The target is an HTH cro/C1-type domain-containing protein from Flavobacterium: MSTTKKIYKINNYICEFIRTNWFKPGDSNDKLAAFFVVHDSIIAKIKSADNYNIPVHTLSKICYYKEITLSDFFKILEKEYGEKLYEDYFEEKK

The starting binder is a nanobody, numbered sequentially along its chain: DVQLVESGGGSVQAGGSLRLSCAASGKLSDKFSMGWFRQAPGKEREGVAAGYPNYGILYYADSVKGRFTVSLDNAENTVYLQMNSLKPEDTALYYCAAANEIGGRLFRLSKYDYWGQGTQVTVSS

This is the structural model for those sequences.
Amino acid sequence: MSTTKKIYKINNYICEFIRTNWFKPGDSNDKLAAFFVVHDSIIAKIKSADNYNIPVHTLSKICYYKEITLSDFFKILEKEYGEKLYEDYFEEKK
Amino acid sequence: DVQLVESGGGSVQAGGSLRLSCAASGKLSDKFSMGWFRQAPGKEREGVAAGYPNYGILYYADSVKGRFTVSLDNAENTVYLQMNSLKPEDTALYYCAAANEIGGRLFRLSKYDYWGQGTQVTVSS
């Protein structure tokens, strides 16, 4: 078993996008969880940017309540991050 | 704040073309959304085209698909509406609208925070 942690950049960019565009400063986890209809631990994981492999169903729910299609979400994401989205992973030591 | 100024309206015969401009001043995010809306006398304001021009994400009302095209000039901070094959039914006051927040229904008026003054398009038969 590996003692290193694989960091998949696309997941970090997805969480960064959600956090910076849809979470306002000072929004509580409870408020955000209620708006997106997710558990508050999911909000905490998105806020932390600590290697959260966001499930597709969670992403689709977030986009649903923001009234944007997944296709439009990913078109915007590809324009914002470009080739970085297609980088594989890097390993983070301890 | 953002200010939007439409220009390019005028009178044209059916089958003609016009290009409307929407120049933005102030802080539009590169992620901005925009919409072109129109209001004919005695009718409600309706969406014509909307999307995220900087990302190439654009949607059109069925009544204008294939005839109207939105484009963006980043250097001039200006969004265009090219209107071809104009019909008398296209006669209206045309407004551009913009918002910095990503998301929301693109054809919903309340999504947009900034509105232009409107420019008149008149299409005679």

The site is mostly helical. Target F17, W22, I68 and I76 offer hydrophobic surface, among the polar N21, the basic K24, K66, K75 and K79, and the acidic E67, D72 and E80. The nanobody's CDR2 lies along the target helix from D72 to E80, CDR1 reaches target N21 and E80, and CDR3 spans from target F17 and W22 to K66 and E67.

All structures and binding outcomes here are computed predictions rather than measurements. Each step mutates the current lead, the best nanobody so far. Residues belong to the binder unless marked as the target's.

## Step 1: G104Y/R108W

In CDR3, G104 makes a backbone-to-backbone hydrogen bond with target K66, and R108 forms a salt bridge with target E67. Making both aromatic is predicted to weaken binding sharply, and no reliable pose emerges. Glycine may permit a close backbone approach that a side chain obstructs, though the two mutations cannot be separated here.

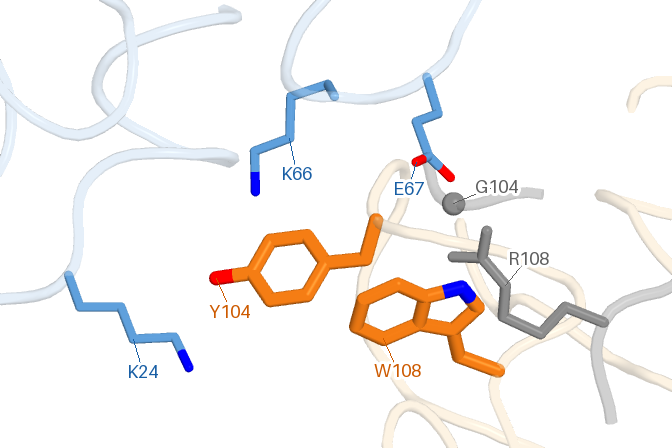
G104Y/R108W beside target K24, K66 and E67, with old side chains in gray, new ones in orange and target residues in blue. Throughout, dashed lines are the polar contacts of just the one model drawn; the discussion ignores those that don't recur across predictions.

## Step 2: Y52L/N100D

Y52 in CDR2 grazes target I76, while N100 in CDR3 has no stable contact. The pair is predicted to weaken binding. L52 still grazes target I76 and D100 gains no partner, but Y59 stops packing against target D72, and I102 against target I76. The effect may be indirect, through the way the loops are held.

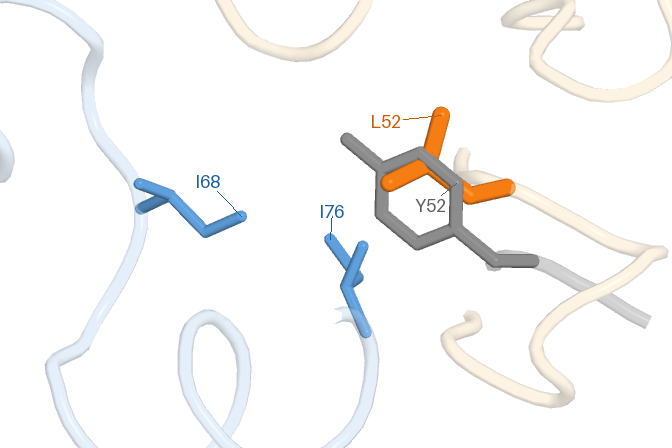
Y52L near target I68 and I76.

## Step 3: Y55K/Y59F

In CDR2, Y55 rests on target I76, K79 and E80 and hydrogen-bonds to that glutamate. Y59 both packs against and hydrogen-bonds to target D72. Predicted binding is far weaker, with no dependable placement of the nanobody. Lysine lacks a flat ring and phenylalanine lacks a hydroxyl, and either loss could matter.

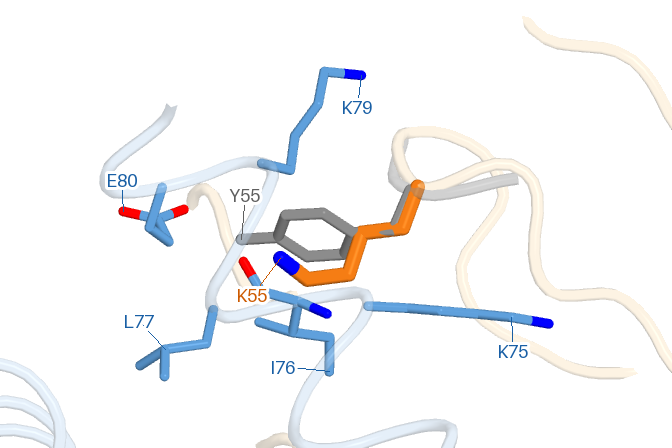
Y55K laid onto the current lead's pose, near target I76, K79 and E80.

## Step 4: Y55R/G103T

Arginine replaces the Y55 ring on target I76, K79 and E80, and threonine replaces G103, which skims target K66, E67 and I68. This is predicted to weaken binding greatly, leaving no trustworthy pose. Arginine could in principle pair with target E80, but may be a poor substitute for the ring. Threonine may also restrict the CDR3 backbone.

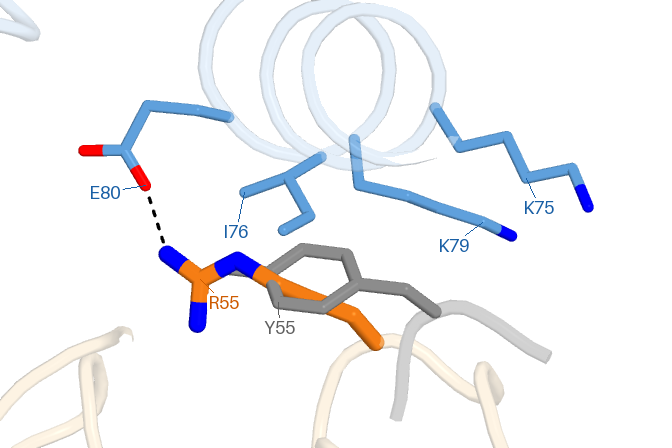
Y55R beside target K75, I76, K79 and E80.

## Step 5: Y52V/G104H

Y52 touches target I76 only lightly, and G104 holds the backbone bond to target K66. Binding is predicted to weaken severely, and the complex cannot be modelled with confidence. A second loss involving G104 suggests little tolerance for a side chain there, although shrinking Y52 may contribute.

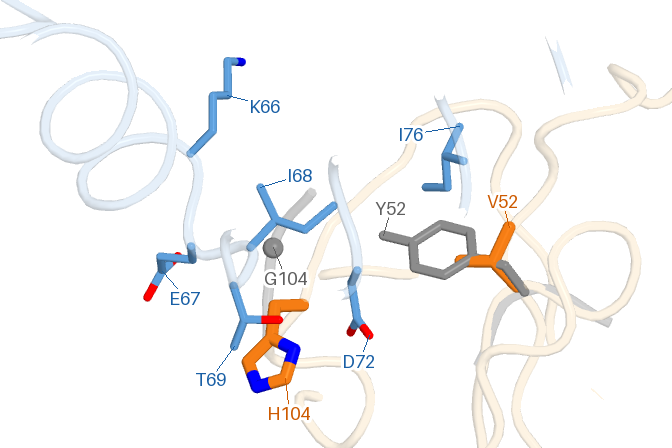
Y52V/G104H laid onto the current lead's pose, near target K66, E67, I68 and I76.

## Step 6: K31F/Y55G/R108I

K31 in CDR1 lies against target N21 and forms a salt bridge with target E80. Y55 covers target I76, K79 and E80, and R108 pairs with target E67. Together the mutations are predicted to weaken binding drastically. There is no reliable pose to inspect, but removing a ring and two salt bridges plausibly strips away too much interface.

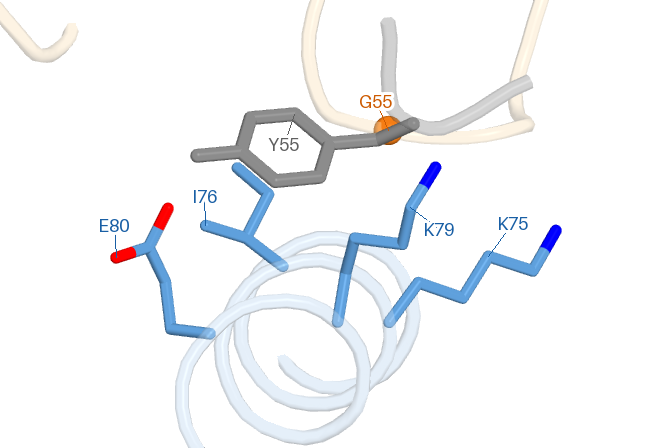
Y55G laid onto the current lead's pose, near target I76, K79 and E80.

## Step 7: Y55F/I57K

Y55 hydrogen-bonds to target E80 from its seat on the helix, and I57 nestles against target D72, K75 and I76. The prediction is much weaker binding, with an uncertain pose. Phenylalanine keeps the ring, so suspicion falls on the lost hydroxyl or on placing a charge where isoleucine packs, close to target K75.

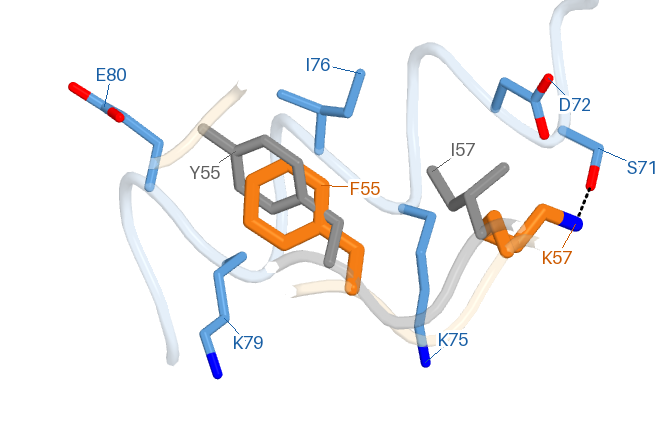
Y55F/I57K along target D72, K75, I76, K79 and E80.

## Step 8: I102N/G103E

I102 packs against target F17 and I76, and its backbone hydrogen-bonds to target W22. G103 brushes target K66, E67 and I68. These mutations are predicted to weaken binding.

The pose shifts. The N102 backbone bonds to target K66, and E103 forms a salt bridge with target K24 while sitting near the like-charged target D27. Y59 gains contacts with target I68 and T69, but the salt bridges from E101 to target K66 and from R105 to target E67 disappear. The new polar contacts apparently do not make up for the hydrophobic anchor and the original loop placement.

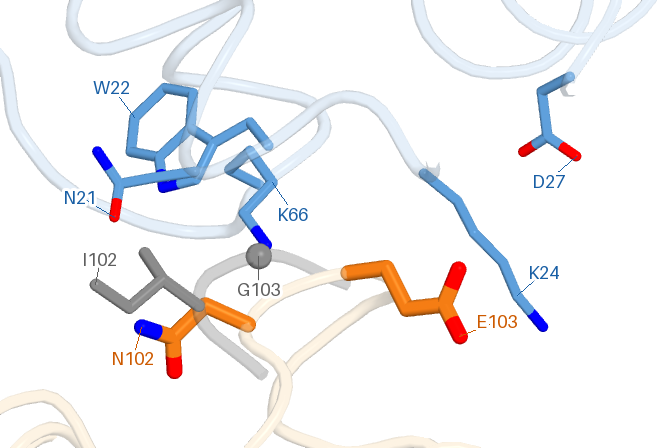
I102N/G103E, with the old binder laid onto the new pose, near target W22, K24, D27 and K66.

## Step 9: Y55W/R105M

Y55 sits on target I76, K79 and E80, while R105 packs against target E67 and pairs with its charge. Predicted binding is essentially unchanged, so the starting design remains the current lead. W55 keeps the packing on target I76 and K79 without the hydrogen bond, M105 still touches target E67, and Y59 gains a hydrogen bond to target K75. This suggests that a ring at 55 matters more than its hydroxyl, and that the R105 salt bridge is dispensable.

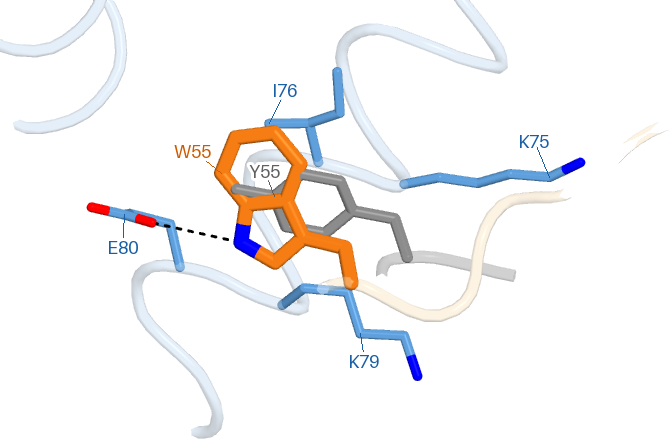
Y55W beside target K75, I76, K79 and E80.

## Step 10: G103K/G104E/R108G

G103 skims target K66, E67 and I68, G104 bonds to the backbone of target K66, and R108 pairs with target E67. The combination is predicted to weaken binding heavily and yields no convincing pose. Losing both glycines may distort or crowd the loop, and the rearranged charges could add to the cost.

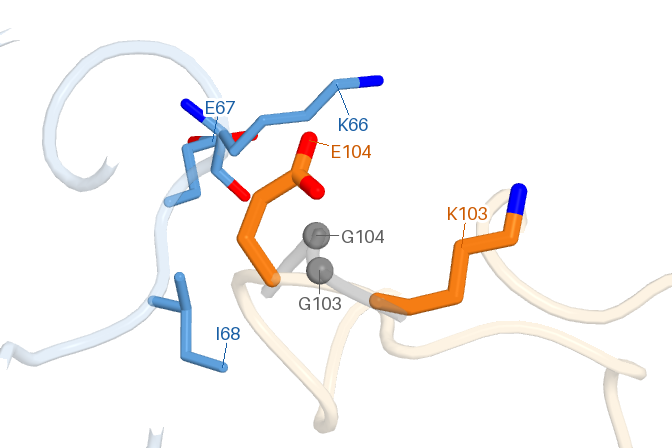
G103K/G104E laid onto the current lead's pose, near target K66, E67 and I68.

## Step 11: N54D/I57Q/R105W

The N54 backbone hydrogen-bonds to target K79, I57 packs against target D72, K75 and I76, and R105 pairs with target E67. Modelled binding weakens by a wide margin, and the nanobody's position is unresolved. As in step 7, a polar residue at 57 may spoil the packing, but neither step isolates it.

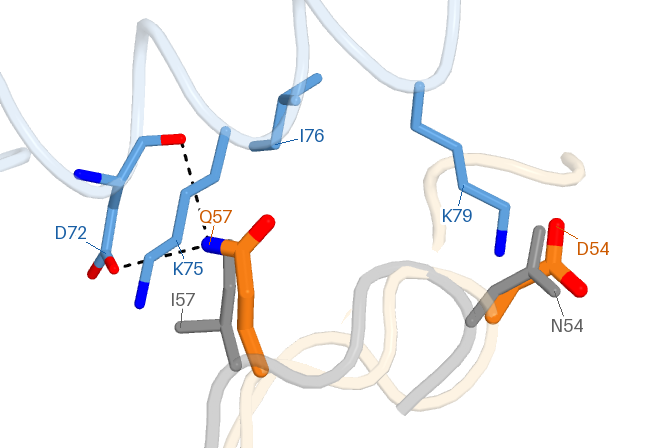
N54D/I57Q near target D72, K75, I76 and K79.

## Step 12: D30E/R108I

D30 in CDR1 has no lasting contact, and R108 forms its salt bridge with target E67. Binding is predicted to stay about level, and the pair is not kept. Neither new residue engages the target steadily. The R108 bridge therefore seems expendable, which points toward the other mutations in steps 1, 6 and 10.

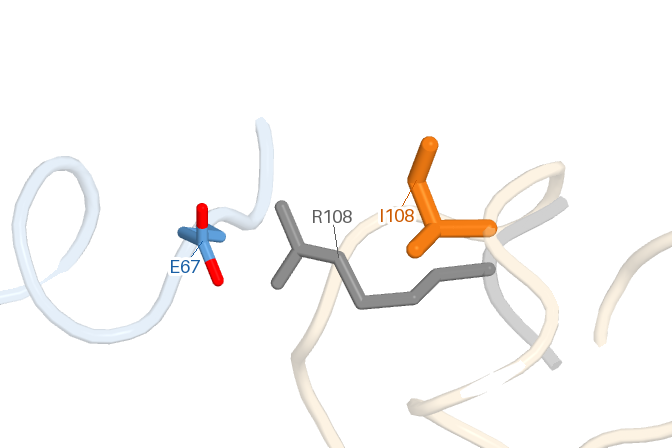
R108I near target E67.

## Step 13: D30Y/A99S

Neither D30 in CDR1 nor A99 in CDR3 makes a stable contact. The pair is predicted to strengthen binding, and this variant becomes the current lead. Y30 just reaches target E80, S99 has no steady partner, and E101 loses its salt bridge to target K66. Removing a negative charge near target E80 may help, but the contacts do not clearly explain the gain.

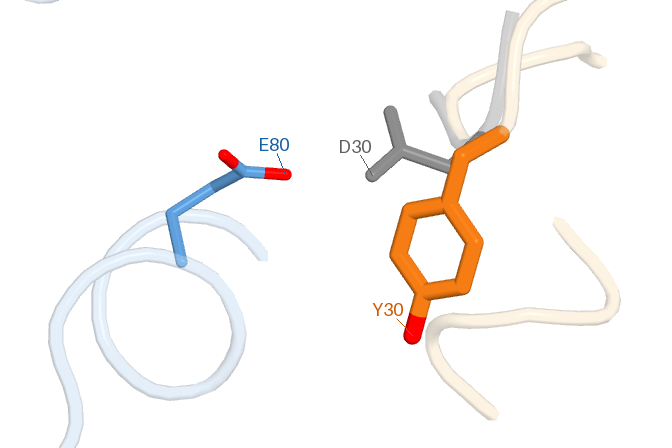
D30Y near target E80.

## Step 14: K31R/Y52W/I57L

In the current lead, K31 hydrogen-bonds to target N21, Y52 packs against target I76, and I57 contacts target D72, K75 and I76. These conservative mutations are predicted to weaken binding. R31 forms a salt bridge with target E80, and W52 spreads over target I68, D72 and I76. However, L57 misses target I76, and I102 loses its contacts with target W22 and I76. Isoleucine's branching may fit this helix better than leucine's.

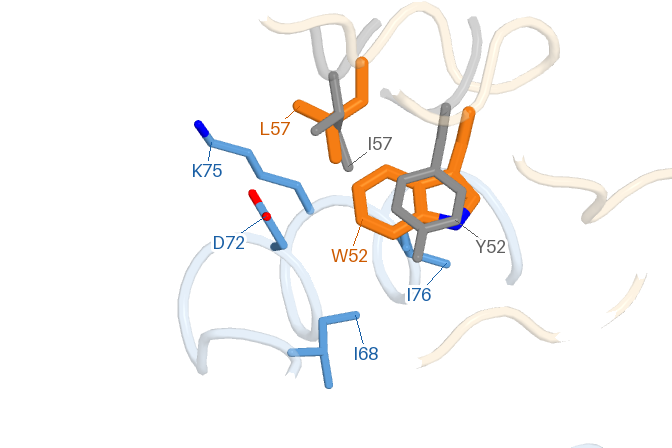
Y52W/I57L beside target I68, D72, K75 and I76.

## Step 15: G103P/G104F

G103 lies lightly against target K66, E67 and I68, and G104 supplies the backbone bond to target K66. A steep weakening of binding is predicted, with no credible pose. Proline restricts the backbone and phenylalanine adds bulk, so the result fits a loop that needs glycine's small size or conformational freedom.

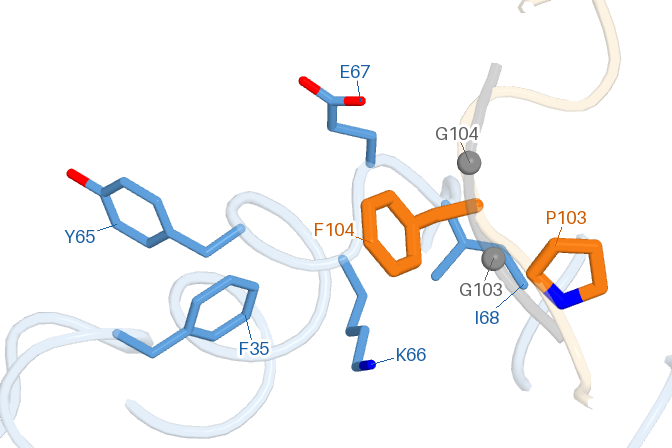
G103P/G104F near target F35, Y65, K66, E67 and I68.

## Step 16: Y52W/R105Q

Y52 rests on target I76, and R105 pairs with target E67. The mutations make little difference to predicted binding and are not carried forward. Q105 hydrogen-bonds to target E67. W52 again covers target I68, D72 and I76 while I102 again loses target W22 and I76, so tryptophan seems to trade one set of contacts for another. That makes K31R or I57L the likelier cause in step 14, unless R105Q masks a cost here.

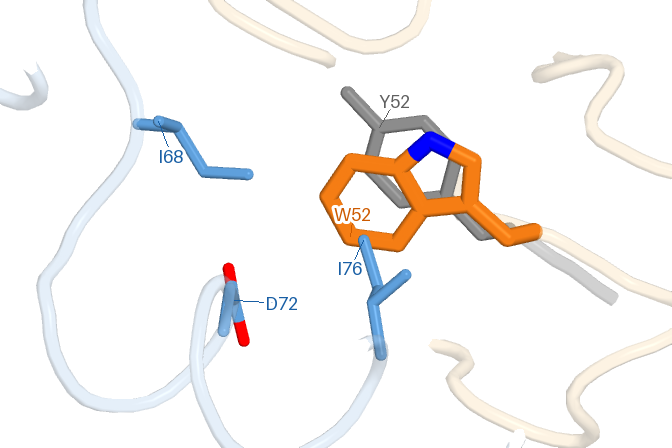
Y52W beside target I68, D72 and I76.

## Step 17: R105E/S110E

R105 packs against target E67 in a salt bridge, while S110, further along CDR3, has no stable contact. Two glutamates here are predicted to strengthen binding, and both join the current lead. E105 sits near the like charge of target E67, E110 finds no steady partner, and Y30 now packs against and hydrogen-bonds to target E80. The local contacts do not explain the gain. Extra negative charge might suit this lysine-rich site overall, or the nanobody may settle better around Y30.

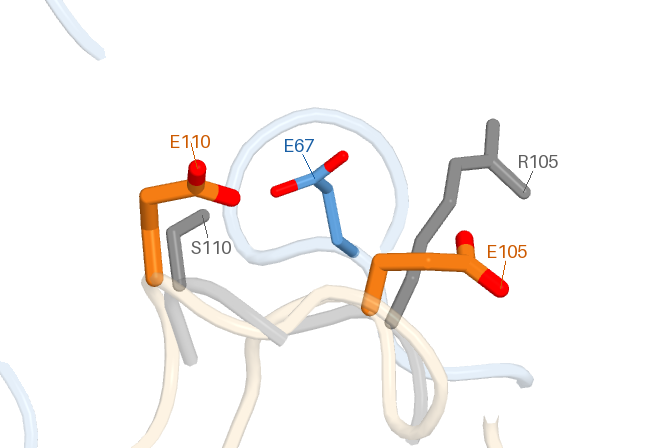
R105E/S110E with target E67.

## Step 18: S33A/N54Y/K111R

S33 in CDR1, N54 in CDR2 and K111 in CDR3 all lack steady contacts in the current lead, where N54 no longer holds its initial backbone bond. Binding is predicted to strengthen, and all three mutations are kept. Y54 packs against target K79, A33 and R111 make no stable contact, and I102 loses its packing on target I76. A ring against lysine's hydrocarbon stem is a plausible source of the gain, though N54Y is not tested alone.

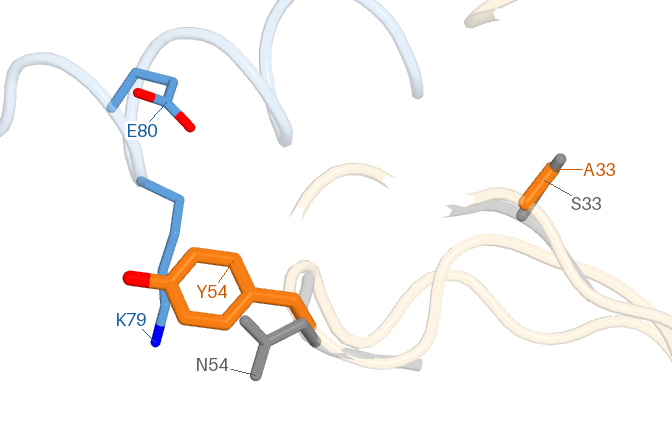
S33A/N54Y with target K79 and E80.

## The final design

The best design carries D30Y/S33A/N54Y/A99S/R105E/S110E/K111R: DVQLVESGGGSVQAGGSLRLSCAASGKLSYKFAMGWFRQAPGKEREGVAAGYPYYGILYYADSVKGRFTVSLDNAENTVYLQMNSLKPEDTALYYCAASNEIGGELFRLERYDYWGQGTQVTVSS

It is predicted to bind far more strongly than the starting nanobody, and its interface is modelled with confidence.

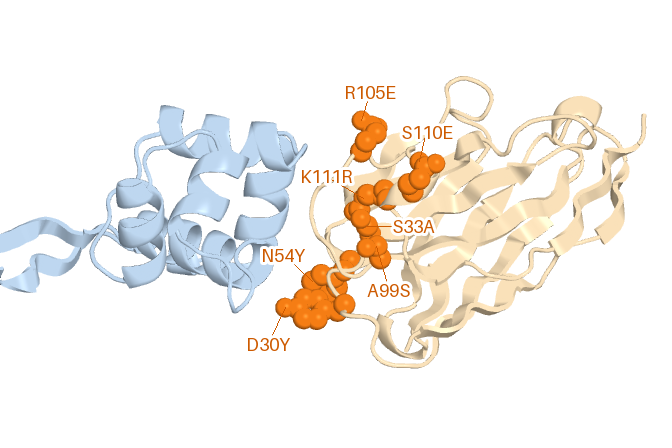
The whole final complex, with the target in pale blue, the binder in pale orange and side chains that differ from the start as orange spheres.

The predictions favor aromatic and hydrophobic side chains along the target helix from D72 to E80. Y55 covers target I76, K79 and E80, and I57 fits against target D72, K75 and I76. Around them, Y30 and Y59 combine packing with hydrogen bonds to target E80 and D72 respectively, Y54 rests on target K79, and the G56 backbone bonds to target K75.

In CDR3, they favor hydrophobic I102 against target F17 with its backbone bonded to target W22, followed by two glycines, with G104 meeting the backbone of target K66. E101 pairs with target K24 and K66, and R108 with target E67, although neither 105 nor 108 appears to require a positive charge.

The changes to avoid, judging from mutations made in combination, are a charged residue or glycine at 55, a polar residue at 57 or 102, and replacement of the glycines at 103 and 104. Smaller aliphatic residues at 52 are also suspect. The predictions favor preserving this core and extending it with tyrosines that reach target K79 and E80.